# Tuning a minibinder against a bacterial lectin

The target is a lectin, or carbohydrate-binding protein, from Pseudomonadota, and the sequence here may be just one domain of it.

Target sequence: MTNTLTPGQSLSKTQSIRSNNNGYELVLQEDGNLVLYRTIDMKALWASGTNGKAASRVIMQGDGNLVLYGYENHCSNPLWSSNTADHPSSYLILQDDGNLVIYYPKDPTWSSNTAS

The site spans strands and loops. The target's V27, Y37, I40 and M42 offer nonpolar surface, among polar residues such as Q29 and N33 and charged ones such as R18, D31, D41 and K43. The binder, 86 residues long, meets this surface with its N-terminal loop and helices 1 and 3.

Starting design: QDPDFDYAKGKAGRRKKEDFRKRLAEASQLLADPNGDPAVITRMLNELLKEVKKAASHYPRFAKRMELRIDELLKQAEVLALAQAQ

Modelled complex:
Amino acid sequence: MTNTLTPGQSLSKTQSIRSNNNGYELVLQEDGNLVLYRTIDMKALWASGTNGKAASRVIMQGDGNLVLYGYENHCSNPLWSSNTADHPSSYLILQDDGNLVIYYPKDPTWSSNTAS
Amino acid sequence: QDPDFDYAKGKAGRRKKEDFRKRLAEASQLLADPNGDPAVITRMLNELLKEVKKAASHYPRFAKRMELRIDELLKQAEVLALAQAQ
Repeated sequence: MTNTLTPGQSLSKTQSIRSNNNGYELVLQEDGNLVLYRTIDMKALWASGTNGKAASRVIMQGDGNLVLYGYENHCSNPLWSSNTADHPSSYLILQDDGNLVIYYPKDPTWSSNTAS
Repeated sequence: QDPDFDYAKGKAGRRKKEDFRKRLAEASQLLADPNGDPAVITRMLNELLKEVKKAASHYPRFAKRMELRIDELLKQAEVLALAQAQ
């Protein structure tokens, strides 16, 4: 059971992630909607609004964009995105407070100091 | 737009879903108590499951999500019963 999508990871239909306390679940539903649920009562807290679309998977991309793709006319097409491209190596986390967040790791922790 | 996207018929549909969510939360809270009565919790969940299944023709996506969660809680009630039998 995992609470993150790291770069390159995805959810296909019926797959989900959960917060570490199991209080919240993000699921890509068979109807194509990506939905955040509170698990104590299964109240829907947020959704992509893509129900009824031919969704295939949602991907945490290496460019920092979280994209829900459909598959139509032999092509993948974006149905929804977080619109957070140009943030390389960002990751998605479903927090124990129920917030769904993409974090961008910007600050260097070490450098060879060899830039010209 | 509605994240459940089951066909809900106005206020009556919202109140029915709210009732199901409240009953699910009650069972969840009882399971968090190690002194909770697993037979009572199981009866509550089975009654809720019956009603959720009857509502599935009107709210199929909502009902499917509720059924999956109820099944999960039923397994937790079995675990609680085993822990208390020791």

All structures and changes in binding here are predictions, not measurements. Each round alters the best design so far and is compared with it. Substitutions are always in the binder.

## Round 1: L24Q

L24Q, in helix 1, is predicted to be very damaging. The leucine rests against target D41 and M42, whereas the glutamine variant cannot be placed reliably on the target. A polar amide is probably a poor partner for the greasy side chain of M42. Leucine stays.

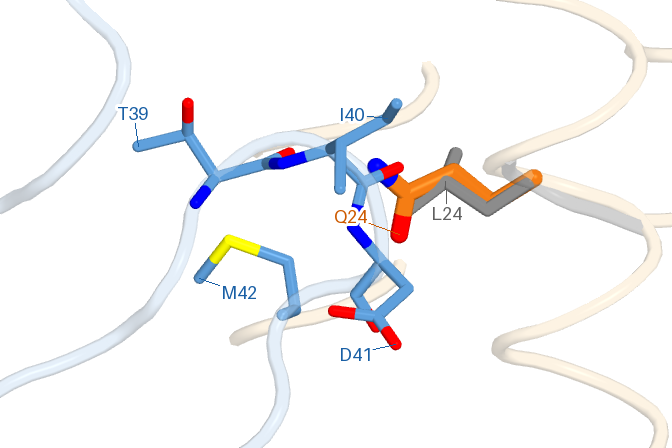
L24Q overlaid on the earlier design's pose, with the old side chain in gray, the new one in orange and target T39, I40, D41 and M42 in blue. These views use one predicted model apiece and draw its polar contacts as dashes; the text goes by what most predictions agree on, which may be fewer bonds.

## Round 2: A25L

Next door, A25L is predicted to be tolerated, with no real change. Alanine and leucine both touch target I40, so there appears to be room for the extra carbons but no new partner for them. Alanine is kept.

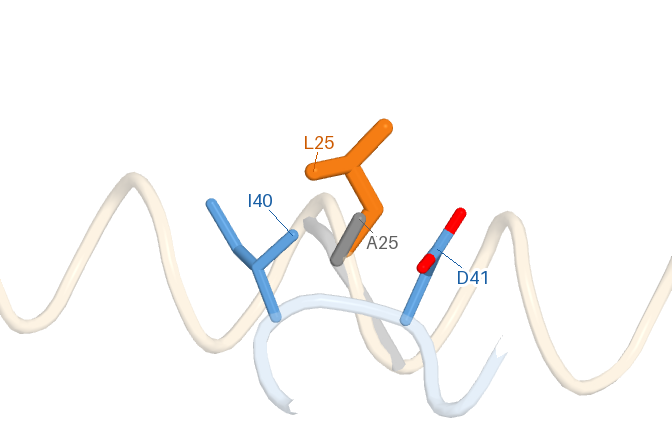
A25L beside target I40 and D41.

## Round 3: F5G

With F5G in the N-terminal loop, the design is predicted to bind better. Phenylalanine lies against target N33 and N51, which glycine only grazes, and binder R65 picks up a contact with target Q29. The ring may gain little from two polar neighbors, or glycine may let the loop settle more comfortably. F5G is carried forward.

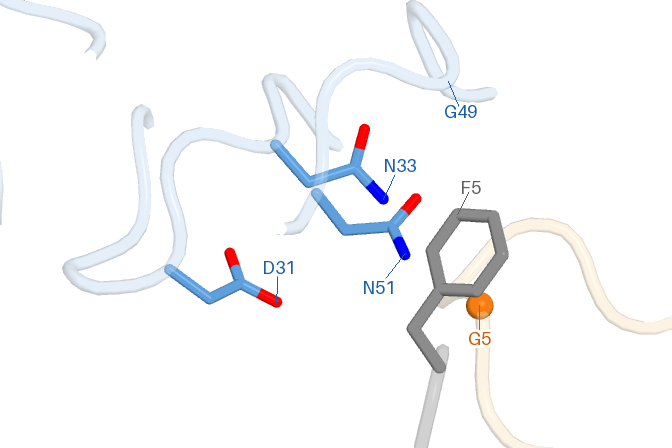
F5G with target D31, N33, G49 and N51.

## Round 4: D4I and R21N

Combining D4I in the loop with R21N in helix 1 is predicted to be severely damaging. Beforehand, binder D4 only skims target D31, N33, Y37 and A44, while R21 lies against target D41 and K43. Afterward, no convincing binding arrangement emerges. This round cannot separate the two substitutions, and both are dropped.

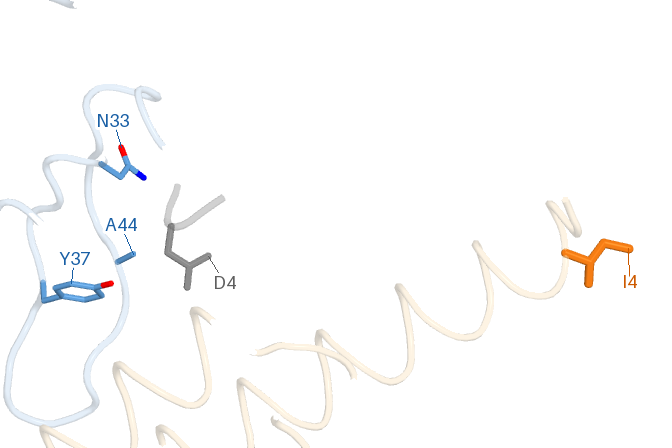
D4I overlaid on the earlier pose, near target N33, Y37 and A44.

## Round 5: R21W

The R21W variant is predicted to bind far worse. Arginine's fit against target D41 and K43 gives way to an uncertain placement of the binder. A broad, rigid indole probably cannot follow this charged surface as a flexible arginine can, and arginine stays.

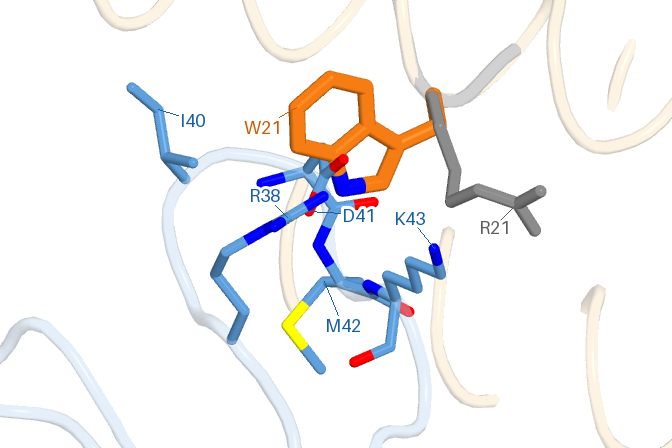
R21W overlaid on the earlier pose, with target R38, I40, D41, M42 and K43.

## Round 6: R61M

In helix 3, R61M is predicted to be highly advantageous. Arginine forms a salt bridge with target D31. Methionine gives that up and lies across target Q29, E30 and D31, while binder R65 shifts from target Q29 to V27. A salt bridge does not always repay the cost of stripping water from its charges, which may be the case here. R61M joins F5G.

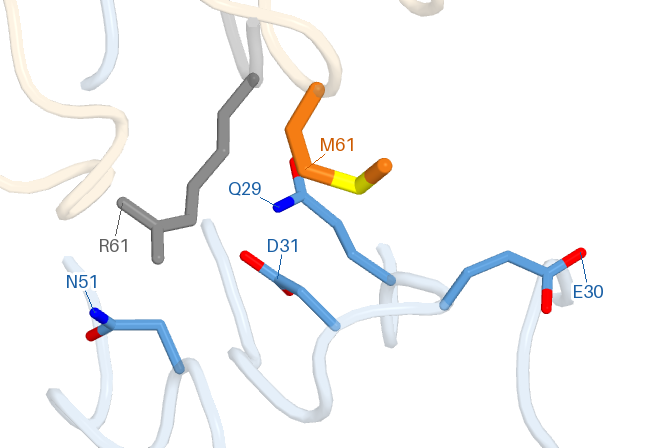
R61M with target Q29, E30, D31 and N51.

## Round 7: R21K

R21K is predicted to be strongly damaging. Arginine here contacts target D41, M42 and K43, but lysine hardly reaches the first two. Binder A25 also loses its backbone hydrogen bond to target I40, and the N-terminal loop's contacts rearrange. Positive charge alone seems insufficient, and lysine is discarded.

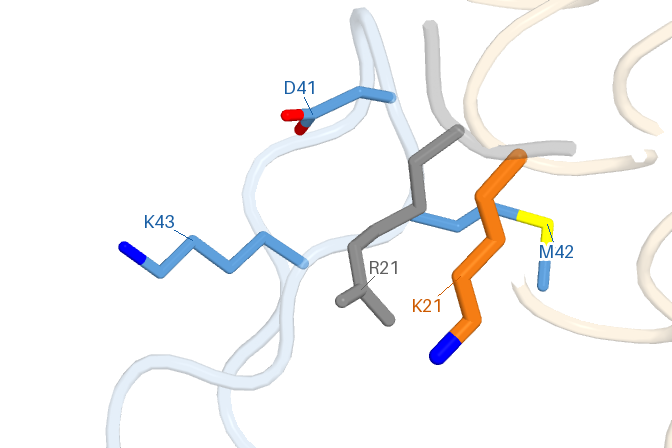
R21K next to target D41, M42 and K43.

## Round 8: M61V

M61V is predicted to be tolerated, leaving binding about level. Methionine's contacts with target Q29, E30 and D31 shrink to glancing ones with Q29, D31 and Y37. This suggests that round 6 owes more to removing arginine than to methionine's packing. The best design so far keeps methionine.

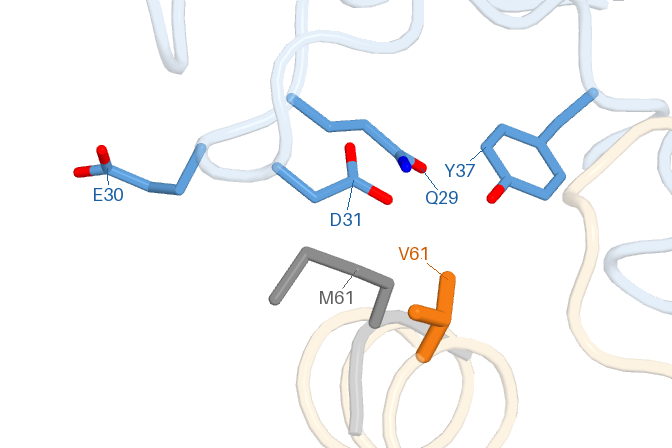
M61V with target Q29, E30, D31 and Y37.

## Round 9: D4S

Back in the loop, the D4S variant is predicted to bind about as well. Residue 4 trades a contact with target A44 for one with V35 and keeps its hydrogen bond to target N33. That bond uses the binder's backbone, which may explain why the swap matters so little. Aspartate remains.

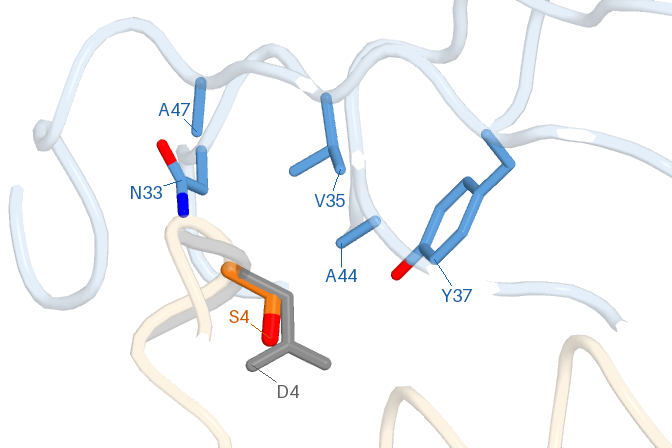
D4S among target N33, V35, Y37, A44 and A47.

## Round 10: F20L and R65M

Together, F20L in helix 1 and R65M in helix 3 are predicted to be advantageous. Residue 20 has no lasting contact with the target in either form. At 65, methionine loses arginine's salt bridge to target E25, keeps its contacts with V27, Y37 and M42, and adds Q29. That largely nonpolar patch plausibly suits methionine, but neither substitution is tested alone, so the credit belongs to the pair. Both are carried forward.

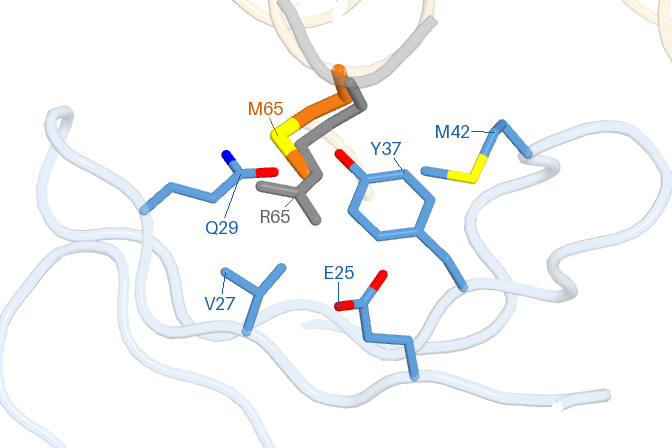
R65M with target E25, V27, Q29, Y37 and M42.

## Round 11: R21N

On its own, R21N is predicted to be very damaging. The binder again lacks a dependable position on the target, perhaps because asparagine is too short to reach across target D41 and K43 as arginine does. This rejected substitution could account for round 4 by itself, leaving the effect of D4I unknown.

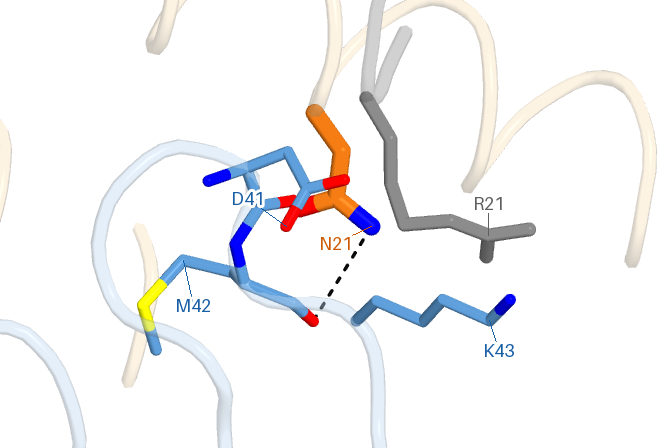
R21N near target D41, M42 and K43.

## Round 12: R21I

With R21I, the design is predicted to bind much worse. No trustworthy complex replaces the one in which arginine meets target D41 and K43. Isoleucine is short, branched and nonpolar, likely a poor match for those charged neighbors. Arginine is retained.

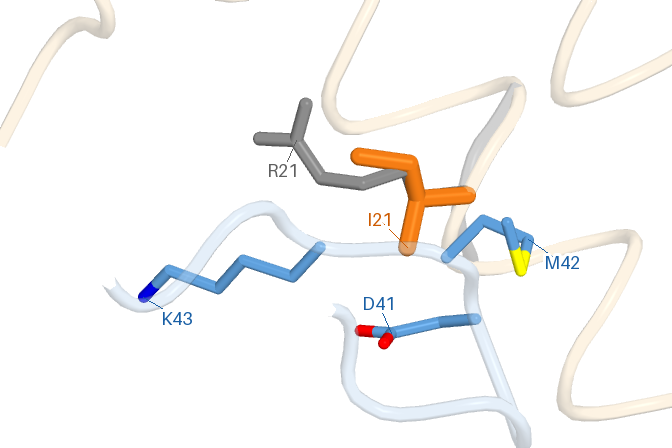
R21I overlaid on the earlier pose, with target D41, M42 and K43.

## Round 13: M61F

M61F is predicted to be highly damaging. Methionine now touches target Q29 and D31, whereas phenylalanine touches E30 and D31. Over in helix 1, binder S28 stops packing against target I40, hinting that the rigid ring nudges the whole binder out of place. Methionine stays.

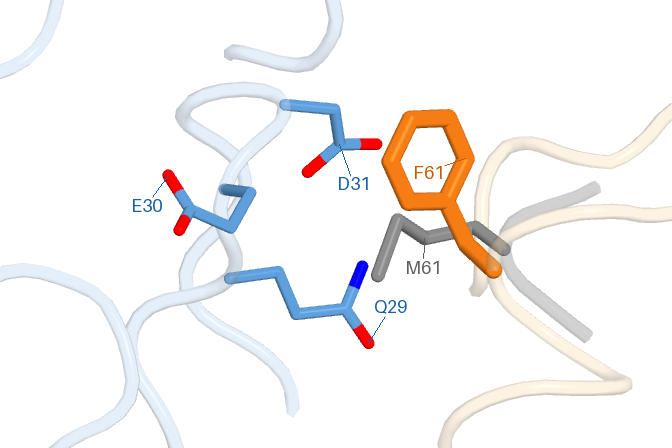
M61F beside target Q29, E30 and D31.

## Round 14: M61E

The M61E variant is predicted to bind far worse. Glutamate loses methionine's contact with target Q29 and puts a negative charge beside target D31, so repulsion is a likely cause. Packing also disappears between binder S28 and target I40, and between binder M65 and target Q29. The substitution is dropped.

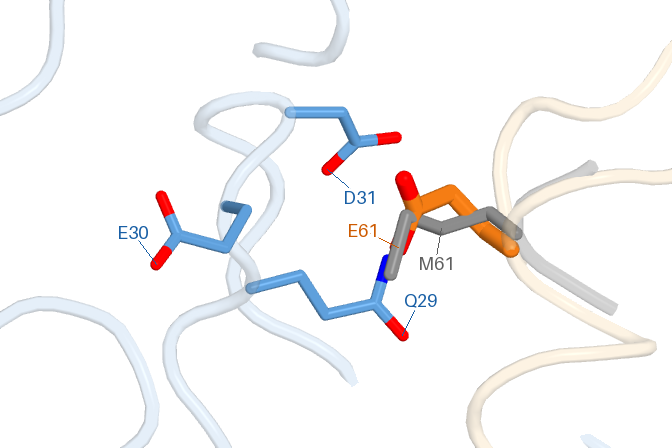
M61E beside target Q29, E30 and D31.

## Round 15: R21Y

R21Y is predicted to be severely damaging. Tyrosine keeps arginine's contacts with target D41 and K43 and adds M42, so the local contacts do not explain the loss. The cost may lie in the N-terminal loop, where binder P3 shifts from target A44 and W46 to Y37 and loses its backbone hydrogen bond to N33. Tyrosine is not adopted.

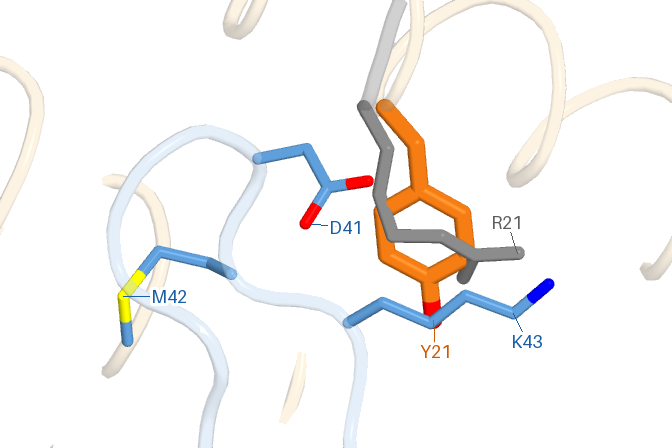
R21Y with target D41, M42 and K43.

## Round 16: L24I

With L24I, the design is predicted to bind worse. Isoleucine keeps leucine's contact with target D41 but misses M42, and binder P3 loses its hydrogen bond to target N33. The two side chains are isomers, so shape appears to matter along with hydrophobicity. Leucine is kept.

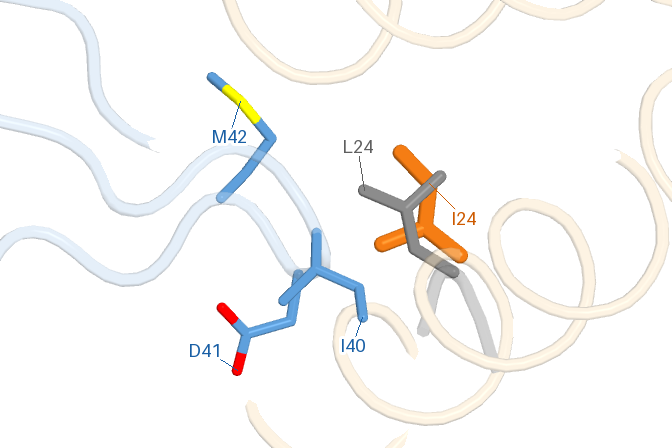
L24I near target I40, D41 and M42.

## Round 17: R21M

R21M is predicted to be damaging, though less so than the other replacements at this position. Methionine touches target D41 and K43 just as arginine does, so the contacts alone leave the loss unexplained. It may mimic arginine's flexible stem while lacking the guanidinium group's attraction to D41. Arginine stays.

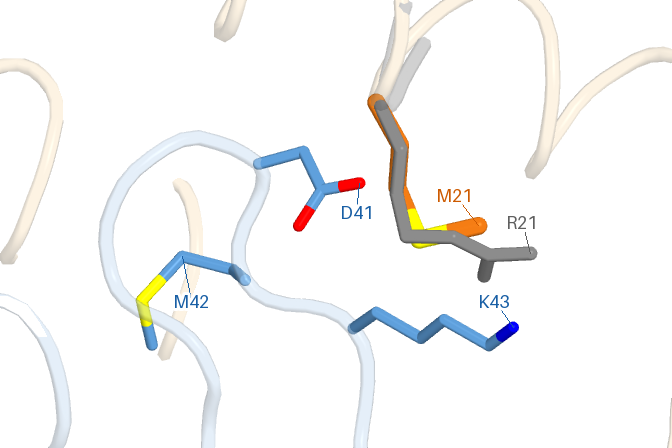
R21M with target D41, M42 and K43.

## The final design: F5G, F20L, R61M and R65M

The overall best is the design from round 10. It is predicted to bind far better than the starting design, and its interface is modelled with confidence.

Final sequence: QDPDGDYAKGKAGRRKKEDLRKRLAEASQLLADPNGDPAVITRMLNELLKEVKKAASHYPMFAKMMELRIDELLKQAEVLALAQAQ

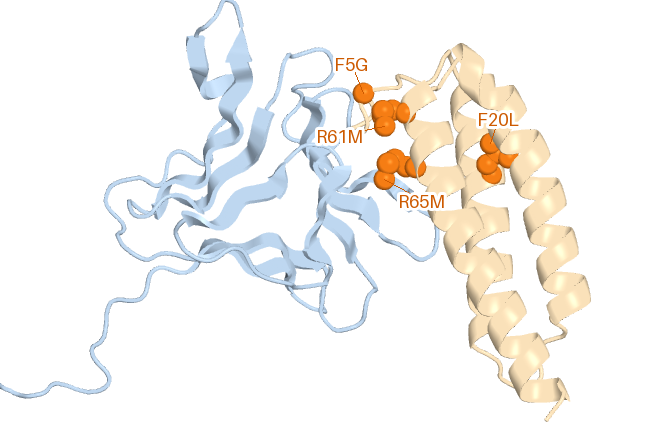
The whole final complex, with the target in pale blue, the binder in pale orange and the side chains that differ from the start as orange spheres.

## What this target wants from a binder

On binder helix 1, the predictions favor arginine at 21, against target D41 and K43, and leucine at 24, against D41 and M42. Every replacement tried at either position is predicted to bind worse, even the conservative ones. Binder A25 and S28 hydrogen-bond to the backbone of target I40, and position 25 also accepts leucine.

On helix 3, they favor an uncharged, nonaromatic side chain at 61, either methionine or valine. Arginine, glutamate and phenylalanine are the ones to avoid there. Methionine at 65, favored in combination with F20L, covers target V27, Q29, Y37 and M42. Binder M66 and R69 also touch M42, R69 hydrogen-bonds to the backbone of target T39, and binder E72 forms a salt bridge with target R18, though these positions are untested.

In the N-terminal loop, binder P3 and D4 hold target N33 through backbone hydrogen bonds. Serine serves about as well as aspartate at 4, and the predictions favor glycine over a bulky phenylalanine at 5.